# Nanobody replacements against an EthD domain-containing protein

The target is an EthD domain-containing protein from Agaricomycetes.

Target sequence: MTIRLLCFIKRLPGVSFEDFDHHWKNTHGRLVMTLSPIVEGRIKYIQLHCNAQSNALLQSATLPVMAYDGIAEFHAETVEEVLEMFGSKEYQEKVAFDEAALGFDRMAVQVMVGESHIPEPATK

Starting nanobody, numbered sequentially: EVQLVESGGGLVQAGGSLRLFCAASGFTFSNYAMAWLRQAPGKRREWVALIYSDGRTEYADSVKDRFTISRDNAKNTVSLQMNSLKPEDTAIYFCARLLGPAVDLWGQGTQVTVSS

Here is the predicted structure of the unmutated complex.
């Protein structure tokens, strides 16, 4: 059964969403994709990028929109696999250096783990 | 047991120097980026300095050129050399370990007080 570990991220004050979004997509994310567990298919990495126009629509409908700029998702067989990747020398050498250039607020990061379930329709 | 223990805090006069130490145990220290943060009374916790596993460093603008972070992977220690101290540097200083994008382990903190 596959778990999903979600890292909710927020940019530092003074970092434009455009600069953050561009760097995350085109530089930081590509570095993450070079990590051995991801290249080998043991961990799947997905980025969910905030859509400002759609969030504004939700706010006009008075829904409580979260104040995060995106979610980094890691899908794996176990949480321990993701934690091992995070604590690896490879992560430090390939990814951690770029975190300063990305400009996210490390103090604002929130983490959650879950499993996907697709319910069947109710029967009569 | 995984832990971080800070030491070296104290009272020092403005313009003086102080060196903080952080002892790490229970994990493969050389694999982790480590940091010093601080919290002054009534203020939010802020980054002071960061050292990556390969020795590269980053500093907050407010301490750049005055503070030096270093690590000794053989001794599992992180140090913060603080020179030209100002009253504004008064805070509790915390050693921290980063796991991926987040801080996952904190020390108890050590008080630094800079008198004018």
């Amino acid at each position: 059964m596959t778990i999903r570990l979600l890292c909710f991220i927020k940019r530092l004050p003074g970092v434009s969403f455009e600069d953050f979004d561009h760097h995350w997509k085109n530089t930081h994310g590509r570095l993450v994709m070079t990590l051995s567990p991801i290249v080998e298919g043991r961990i799947k990495y997905i980025q969910l990028h905030c859509n400002a126009q759609s969030n504004a629509l939700l706010q006009s409908a008075t829904l409580p929109v979260m104040a995060y700029d995106g979610i980094a998702e890691f899908h794996a067989e176990t949480v321990e696999e993701v934690l091992e990747m995070f604590g690896s020398k490879e992560y430090q050498e390939k990814v951690a250096f770029d975190e300063a250039a990305l400009g996210f607020d490390r103090m604002a990061v929130q983490v959650m783990v879950g499993e996907s379930h697709i319910p069947e329709p109710a029967t009569k | 047991e995984v832990q971080l223990v800070e030491s070296g805090g104290g009272l020092v006069q403005a313009g003086g120097s102080l060196r903080l130490f952080c002892a790490a145990s229970g994990f493969t220290f050389s694999n982790y980026a480590m940091a010093w943060l601080r919290q002054a009374p009534g203020k939010r916790r802020e980054w002071v300095a960061l050292i990556y596993s390969d020795g590269r460093t980053e500093y907050a603008d407010s301490v750049k050129d005055r503070f030096t972070i270093s690590r000794d992977n053989a001794k599992n220690t992180v140090s913060l050399q603080m020179n030209s101290l100002k009253p504004e540097d008064t805070a509790i200083y915390f050693c921290a370990r980063l796991l991926g994008p987040a801080v996952d382990l904190w020390g108890q903190g050590t008080q630094v007080t800079v008198s004018s």

All structures and outcomes described here are model predictions rather than experimental results.

## CDR3 and its neighboring loops

The predicted effect of D54N, L98I and A102L on binding is about neutral. In the binder's CDR3, I98 keeps the contact with target R106, and the longer L102 reaches target V111 as well as V109. Binder N54 grazes target F97, and the binder's G100 backbone gains a hydrogen bond to R106. These additions bring no clear benefit, and the starting design remains the running best.

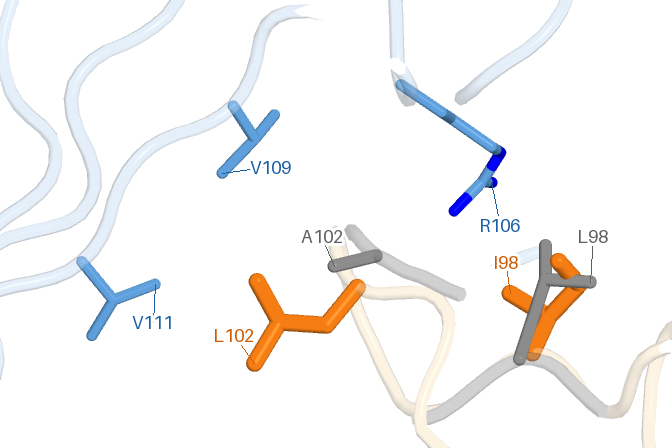
A102L and L98I beside target R106, V109 and V111, with old side chains gray, new ones orange and target residues blue. These views use one predicted model apiece and draw its polar contacts as dashes; the text goes by what most predictions agree on, which may be fewer bonds.

Per the model, L50I with G100S probably impairs recognition severely, leaving no reliable pose. In the running best, binder L50 brushes target R106, while G100 lies lightly against target F86, Y91 and E99. Glycine may fit there because it has no side chain, although the isoleucine could also contribute. Neither replacement is kept.

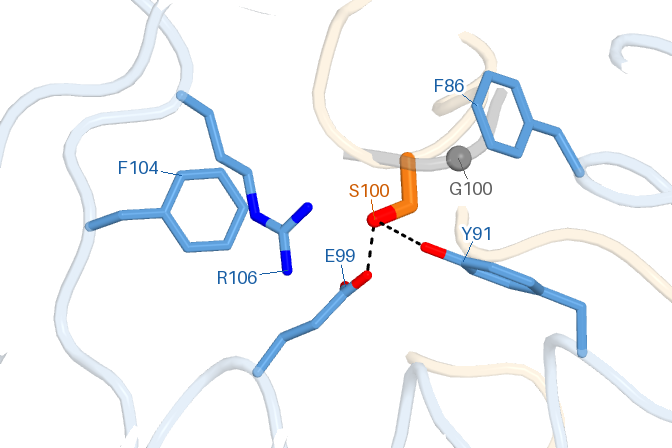
G100S with target F86, Y91, E99, F104 and R106.

What the L99A, G100P variant does to predicted binding, relative to the running best, is reduce it sharply. It cannot be placed with confidence and is dropped. Alanine removes most of the side chain that meets target F86, and proline restricts the backbone and lacks an amide hydrogen. Either could disrupt CDR3.

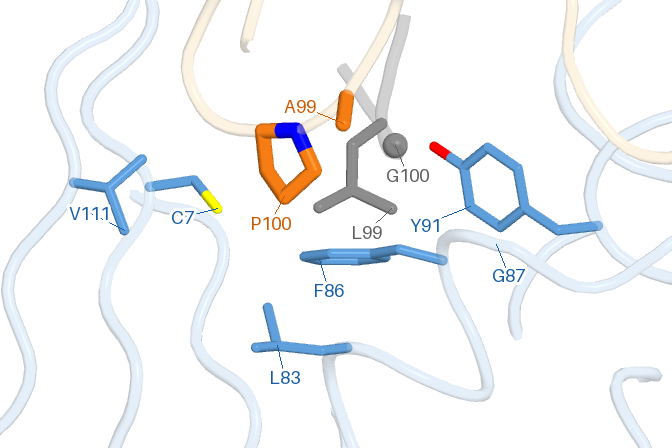
G100P and L99A, laid onto the earlier design's pose, near target L83, F86, G87 and Y91.

Seemingly, the Y32L, L98I variant's computed affinity is higher than that of the running best. Binder L32 in CDR1 rests against target G87, as the tyrosine did, and I98 still meets target R106. The unchanged contacts do not explain the gain, and neither replacement is tested alone. This design becomes the running best.

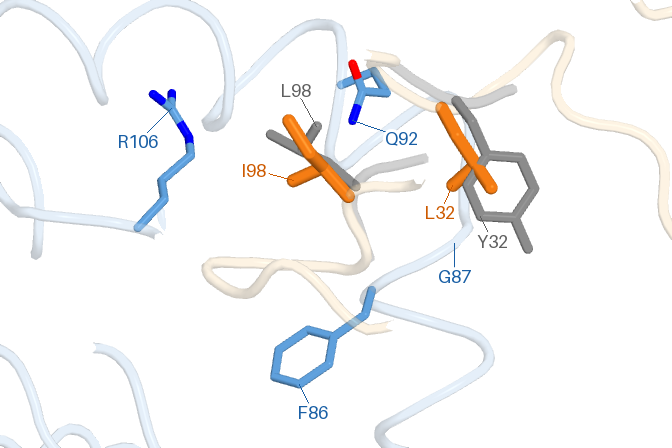
Y32L and L98I with target F86, G87, Q92 and R106.

## CDR2 and the flanking contacts

After Y52Q, L99G and G100L, the binder is predicted to bind much more loosely, with no dependable pose. In the running best, binder Y52 lies against target A96 and F97 and hydrogen-bonds to R106. The design gives up that ring, strips the side chain that meets target F86 and adds bulk at binder position 100. These possible causes cannot be separated, and all are discarded.

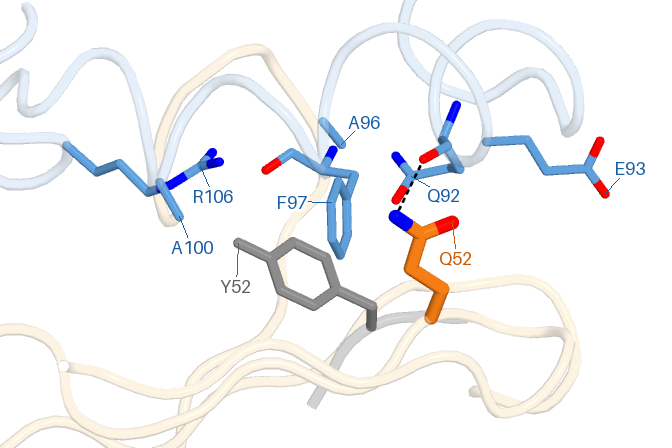
Y52Q near target A96, F97 and R106.

The modelled effect of L50Y, Y52K and S53G on binding is negative. Binder K52 retains target F97 but loses the tyrosine's A96 contact and R106 hydrogen bond. Binder Y50 only skims target A96, E99 and R106, G53 has little hold on Q92, and N31 loses K89. New CDR3 contacts with R106, including backbone hydrogen bonds, apparently do not compensate, so the running best stands.

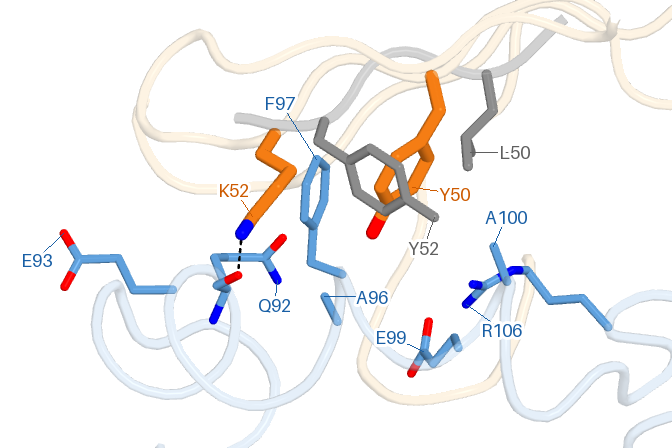
Y52K and L50Y with target A96, F97, E99 and R106.

Per the model, the combination of A33M, S53T and A102L probably leaves recognition intact. Binder M33 trades a backbone hydrogen bond to target Q92 for glancing contacts, while T53 stays against Q92. Binder L102 moves from target V109 to F86 and V111, L99 gains L83, and G100 hydrogen-bonds to R106. Losing the binder's N31 and P101 contacts with target K89 and C7, respectively, may offset this. The design is not adopted.

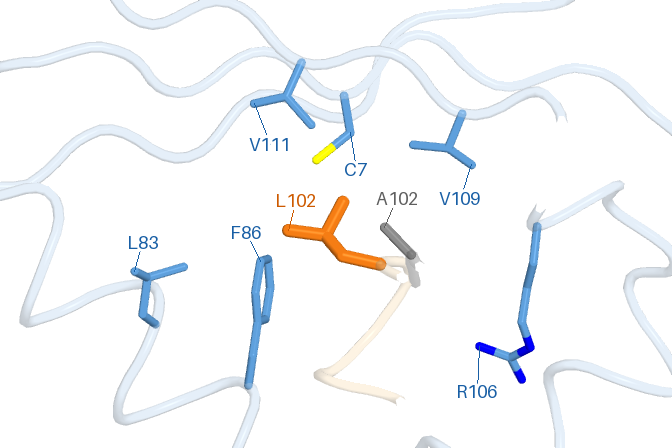
A102L among target L83, F86, V109 and V111.

## The CDR3 turn and the CDR2 edge

What N31Q with G100F does to computed binding is reduce it greatly. No credible pose emerges, and the running best is unchanged. Binder N31 had rested against target S88 and K89, and glutamine lengthens it only modestly. A phenyl ring at binder position 100, beside target F86, Y91 and E99, seems the likelier obstacle.

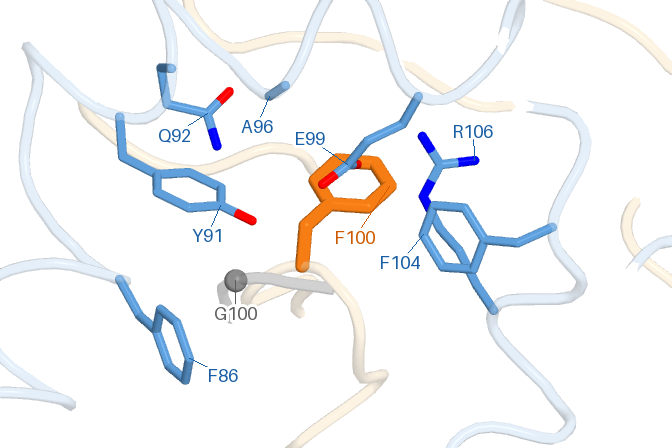
G100F, laid onto the earlier design's pose, near target F86, Y91, E99 and F104.

Seemingly, the L50T, Y52M, G100Q variant's predicted affinity is far lower than that of the running best. Its placement is uncertain, and it is set aside. Methionine cannot reproduce binder Y52's hydrogen bond to target R106, and threonine shortens position 50. Glutamine at binder position 100 is flexible and polar, which suggests that any difficulty there goes beyond hydrophobic bulk.

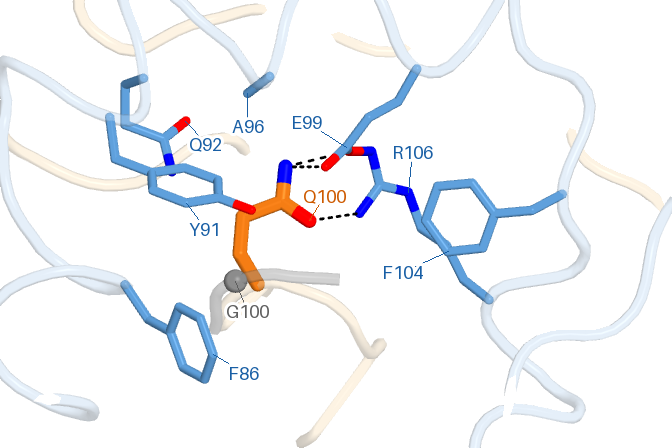
G100Q with target F86, Y91, E99 and R106.

After L50G and R56M, the binder likely binds more loosely, according to the model. Binder position 50 loses its slight contact with target R106, and position 56 no longer rests against target F97. Removing the leucine might also weaken support for the neighboring binder loops. Neither replacement is carried forward.

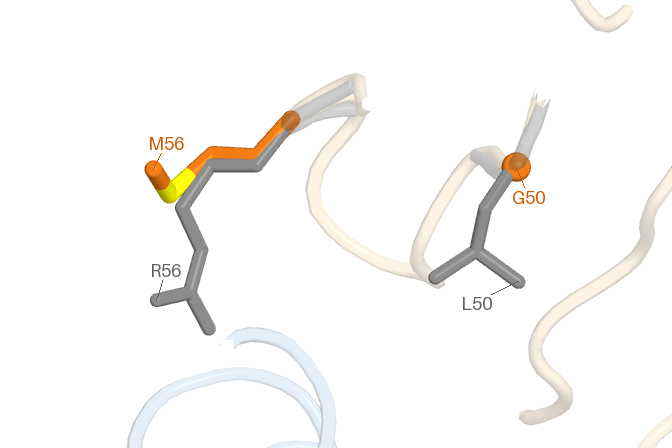
R56M and L50G, with the old binder laid onto the new pose and no target residue close enough to draw.

The expected effect of Y52S, S53Y and A102L on binding is roughly neutral. Binder S52 has no lasting contact, but Y53 spans target Q92 and E93. Binder L102 again meets target F86 and V111, L99 reaches L83, and the G100 backbone hydrogen-bonds to R106 and the F86 backbone, while P101 loses C7. The gains may balance the missing Y52 ring, which is evidently dispensable in this setting. The running best stays.

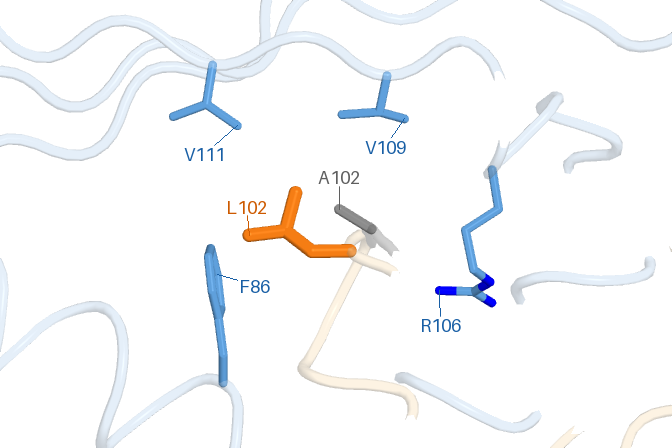
A102L with target F86, R106, V109 and V111.

## The hydrophobic patch around target F86

Per the model, Y52H with P101R and A102M probably impairs recognition badly. The design finds no convincing pose and is dropped. In the running best, binder P101 nestles against target C7, F86 and F104, with A102 beside V109. A long, charged arginine seems ill suited to that nonpolar patch, though the histidine and methionine may share responsibility.

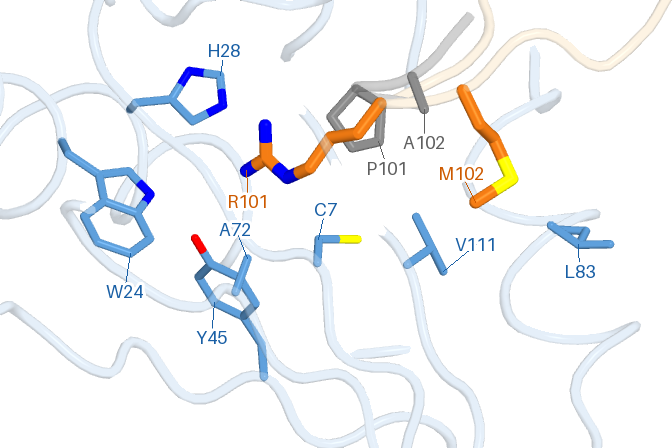
P101R and A102M near target C7, W24, H28, Y45, L83 and V111.

What the I98T, L99Y, G100R variant does to modelled binding is reduce it drastically, so it is not retained. No trustworthy pose shows what happens to the former contacts of binder I98 with target R106 and binder L99 with target F86. Plausibly, tyrosine and arginine crowd the turn, and the arginine also brings positive charge near R106.

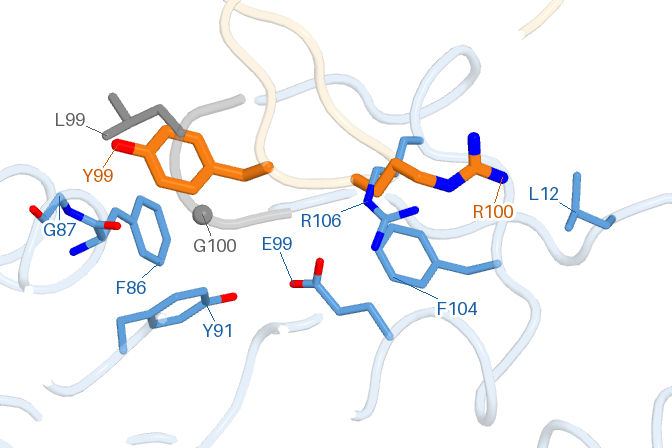
G100R and L99Y, laid onto the earlier design's pose, near target F86, Y91, E99 and R106.

Seemingly, the A33P, S53V, A102L variant's predicted affinity is higher than that of the running best, which it replaces. Binder P33 gives up the backbone hydrogen bond to target Q92 and, like V53, lies against that residue. Binder L102 meets target F86 and V111, L99 gains L83, and G100 hydrogen-bonds to R106, while N31 loses K89 and P101 loses C7. The same CDR3 changes appeared in neutral designs, so compact nonpolar side chains around Q92 may make the difference, alone or together with L102.

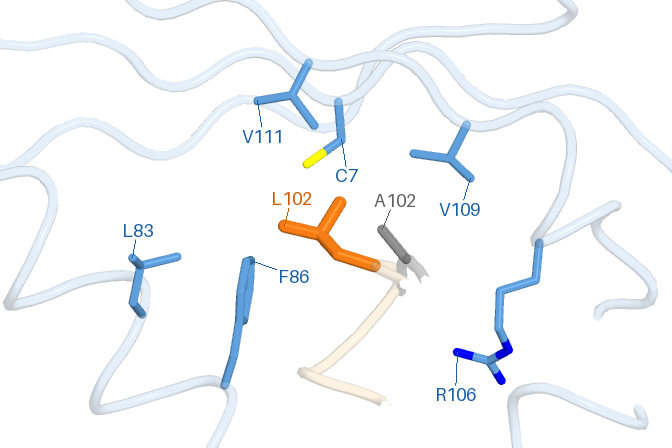
A102L with target C7, L83, F86, V109 and V111.

## Contacts at target F97 and V111

After F29V, Y52R and R56Y, the binder is expected to bind tighter. Binder R52 loses the tyrosine's contact with target A96 but lies along F97 and hydrogen-bonds to its backbone. Binder Y56 relinquishes F97, and position 29 has no persistent target contact before or after. Arginine's long chain and hydrogen-bonding tip offer a plausible explanation, although its contribution is not isolated. All three replacements enter the running best.

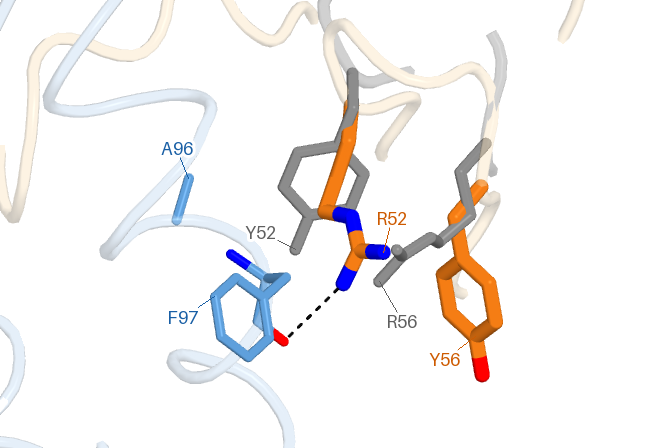
Y52R and R56Y with target A96 and F97.

The predicted effect of E58M, G100Y and L102Y on binding is strongly negative, with no well-defined pose. In the running best, binder E58 only grazes target A100, whereas G100 hydrogen-bonds to R106 and L102 fits against F86 and V111. Two added rings may overfill this part of the interface. The design is discarded.

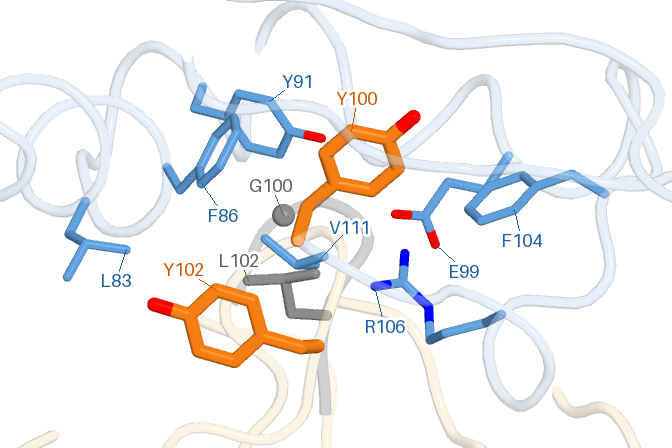
G100Y and L102Y near target F86, Y91, R106 and V111.

Per the model, L50A with R52I and L102A probably impairs recognition greatly. Binder A50 loses target R106, and I52 touches A96 but cannot make arginine's hydrogen bond to F97. Binder A102 falls back to target V109, and both the L99 contact with L83 and the G100 hydrogen bond to R106 disappear. Binder Y56 gains F97 and P101 regains C7, apparently without making up the loss. The running best is retained.

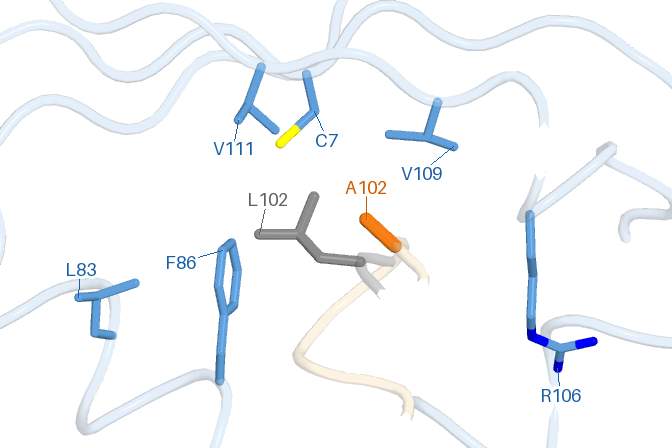
L102A with target L83, F86, V109 and V111.

## What the predictions favor

The overall best design carries F29V, Y32L, A33P, Y52R, S53V, R56Y, L98I and A102L. It is predicted to bind far better than the starting nanobody, with moderate confidence in the modelled interface.

Final sequence: EVQLVESGGGLVQAGGSLRLFCAASGFTVSNLPMAWLRQAPGKRREWVALIRVDGYTEYADSVKDRFTISRDNAKNTVSLQMNSLKPEDTAIYFCARILGPLVDLWGQGTQVTVSS

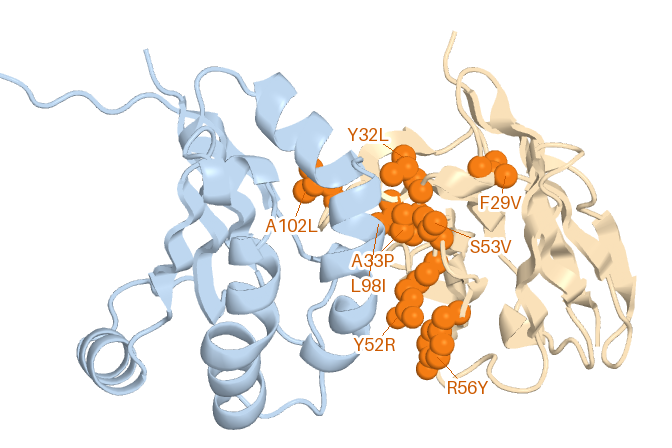
The whole final complex, with the target pale blue, the binder pale orange and side chains that differ from the start as orange spheres.

The predictions favor a compact, nonpolar CDR3. Binder L99, P101 and L102 surround target F86 and extend to L83, F104 and V111, respectively. Binder I98 lies against target R106, and the G100 backbone hydrogen-bonds to it. Around this core, they favor aliphatic side chains at binder positions 32 and 53, facing target G87 and Q92, proline at 33, and arginine at 52 to engage the ring and backbone of target F97. Framework residues L37 and R45, never varied, cover target M107.

Above all, the predictions argue against replacing binder G100, since every design that does so loses a reliable pose. They also disfavor replacing binder L50 or L99 and putting a long, charged side chain at 101. Because every design changes several residues, these preferences are inferences from combinations.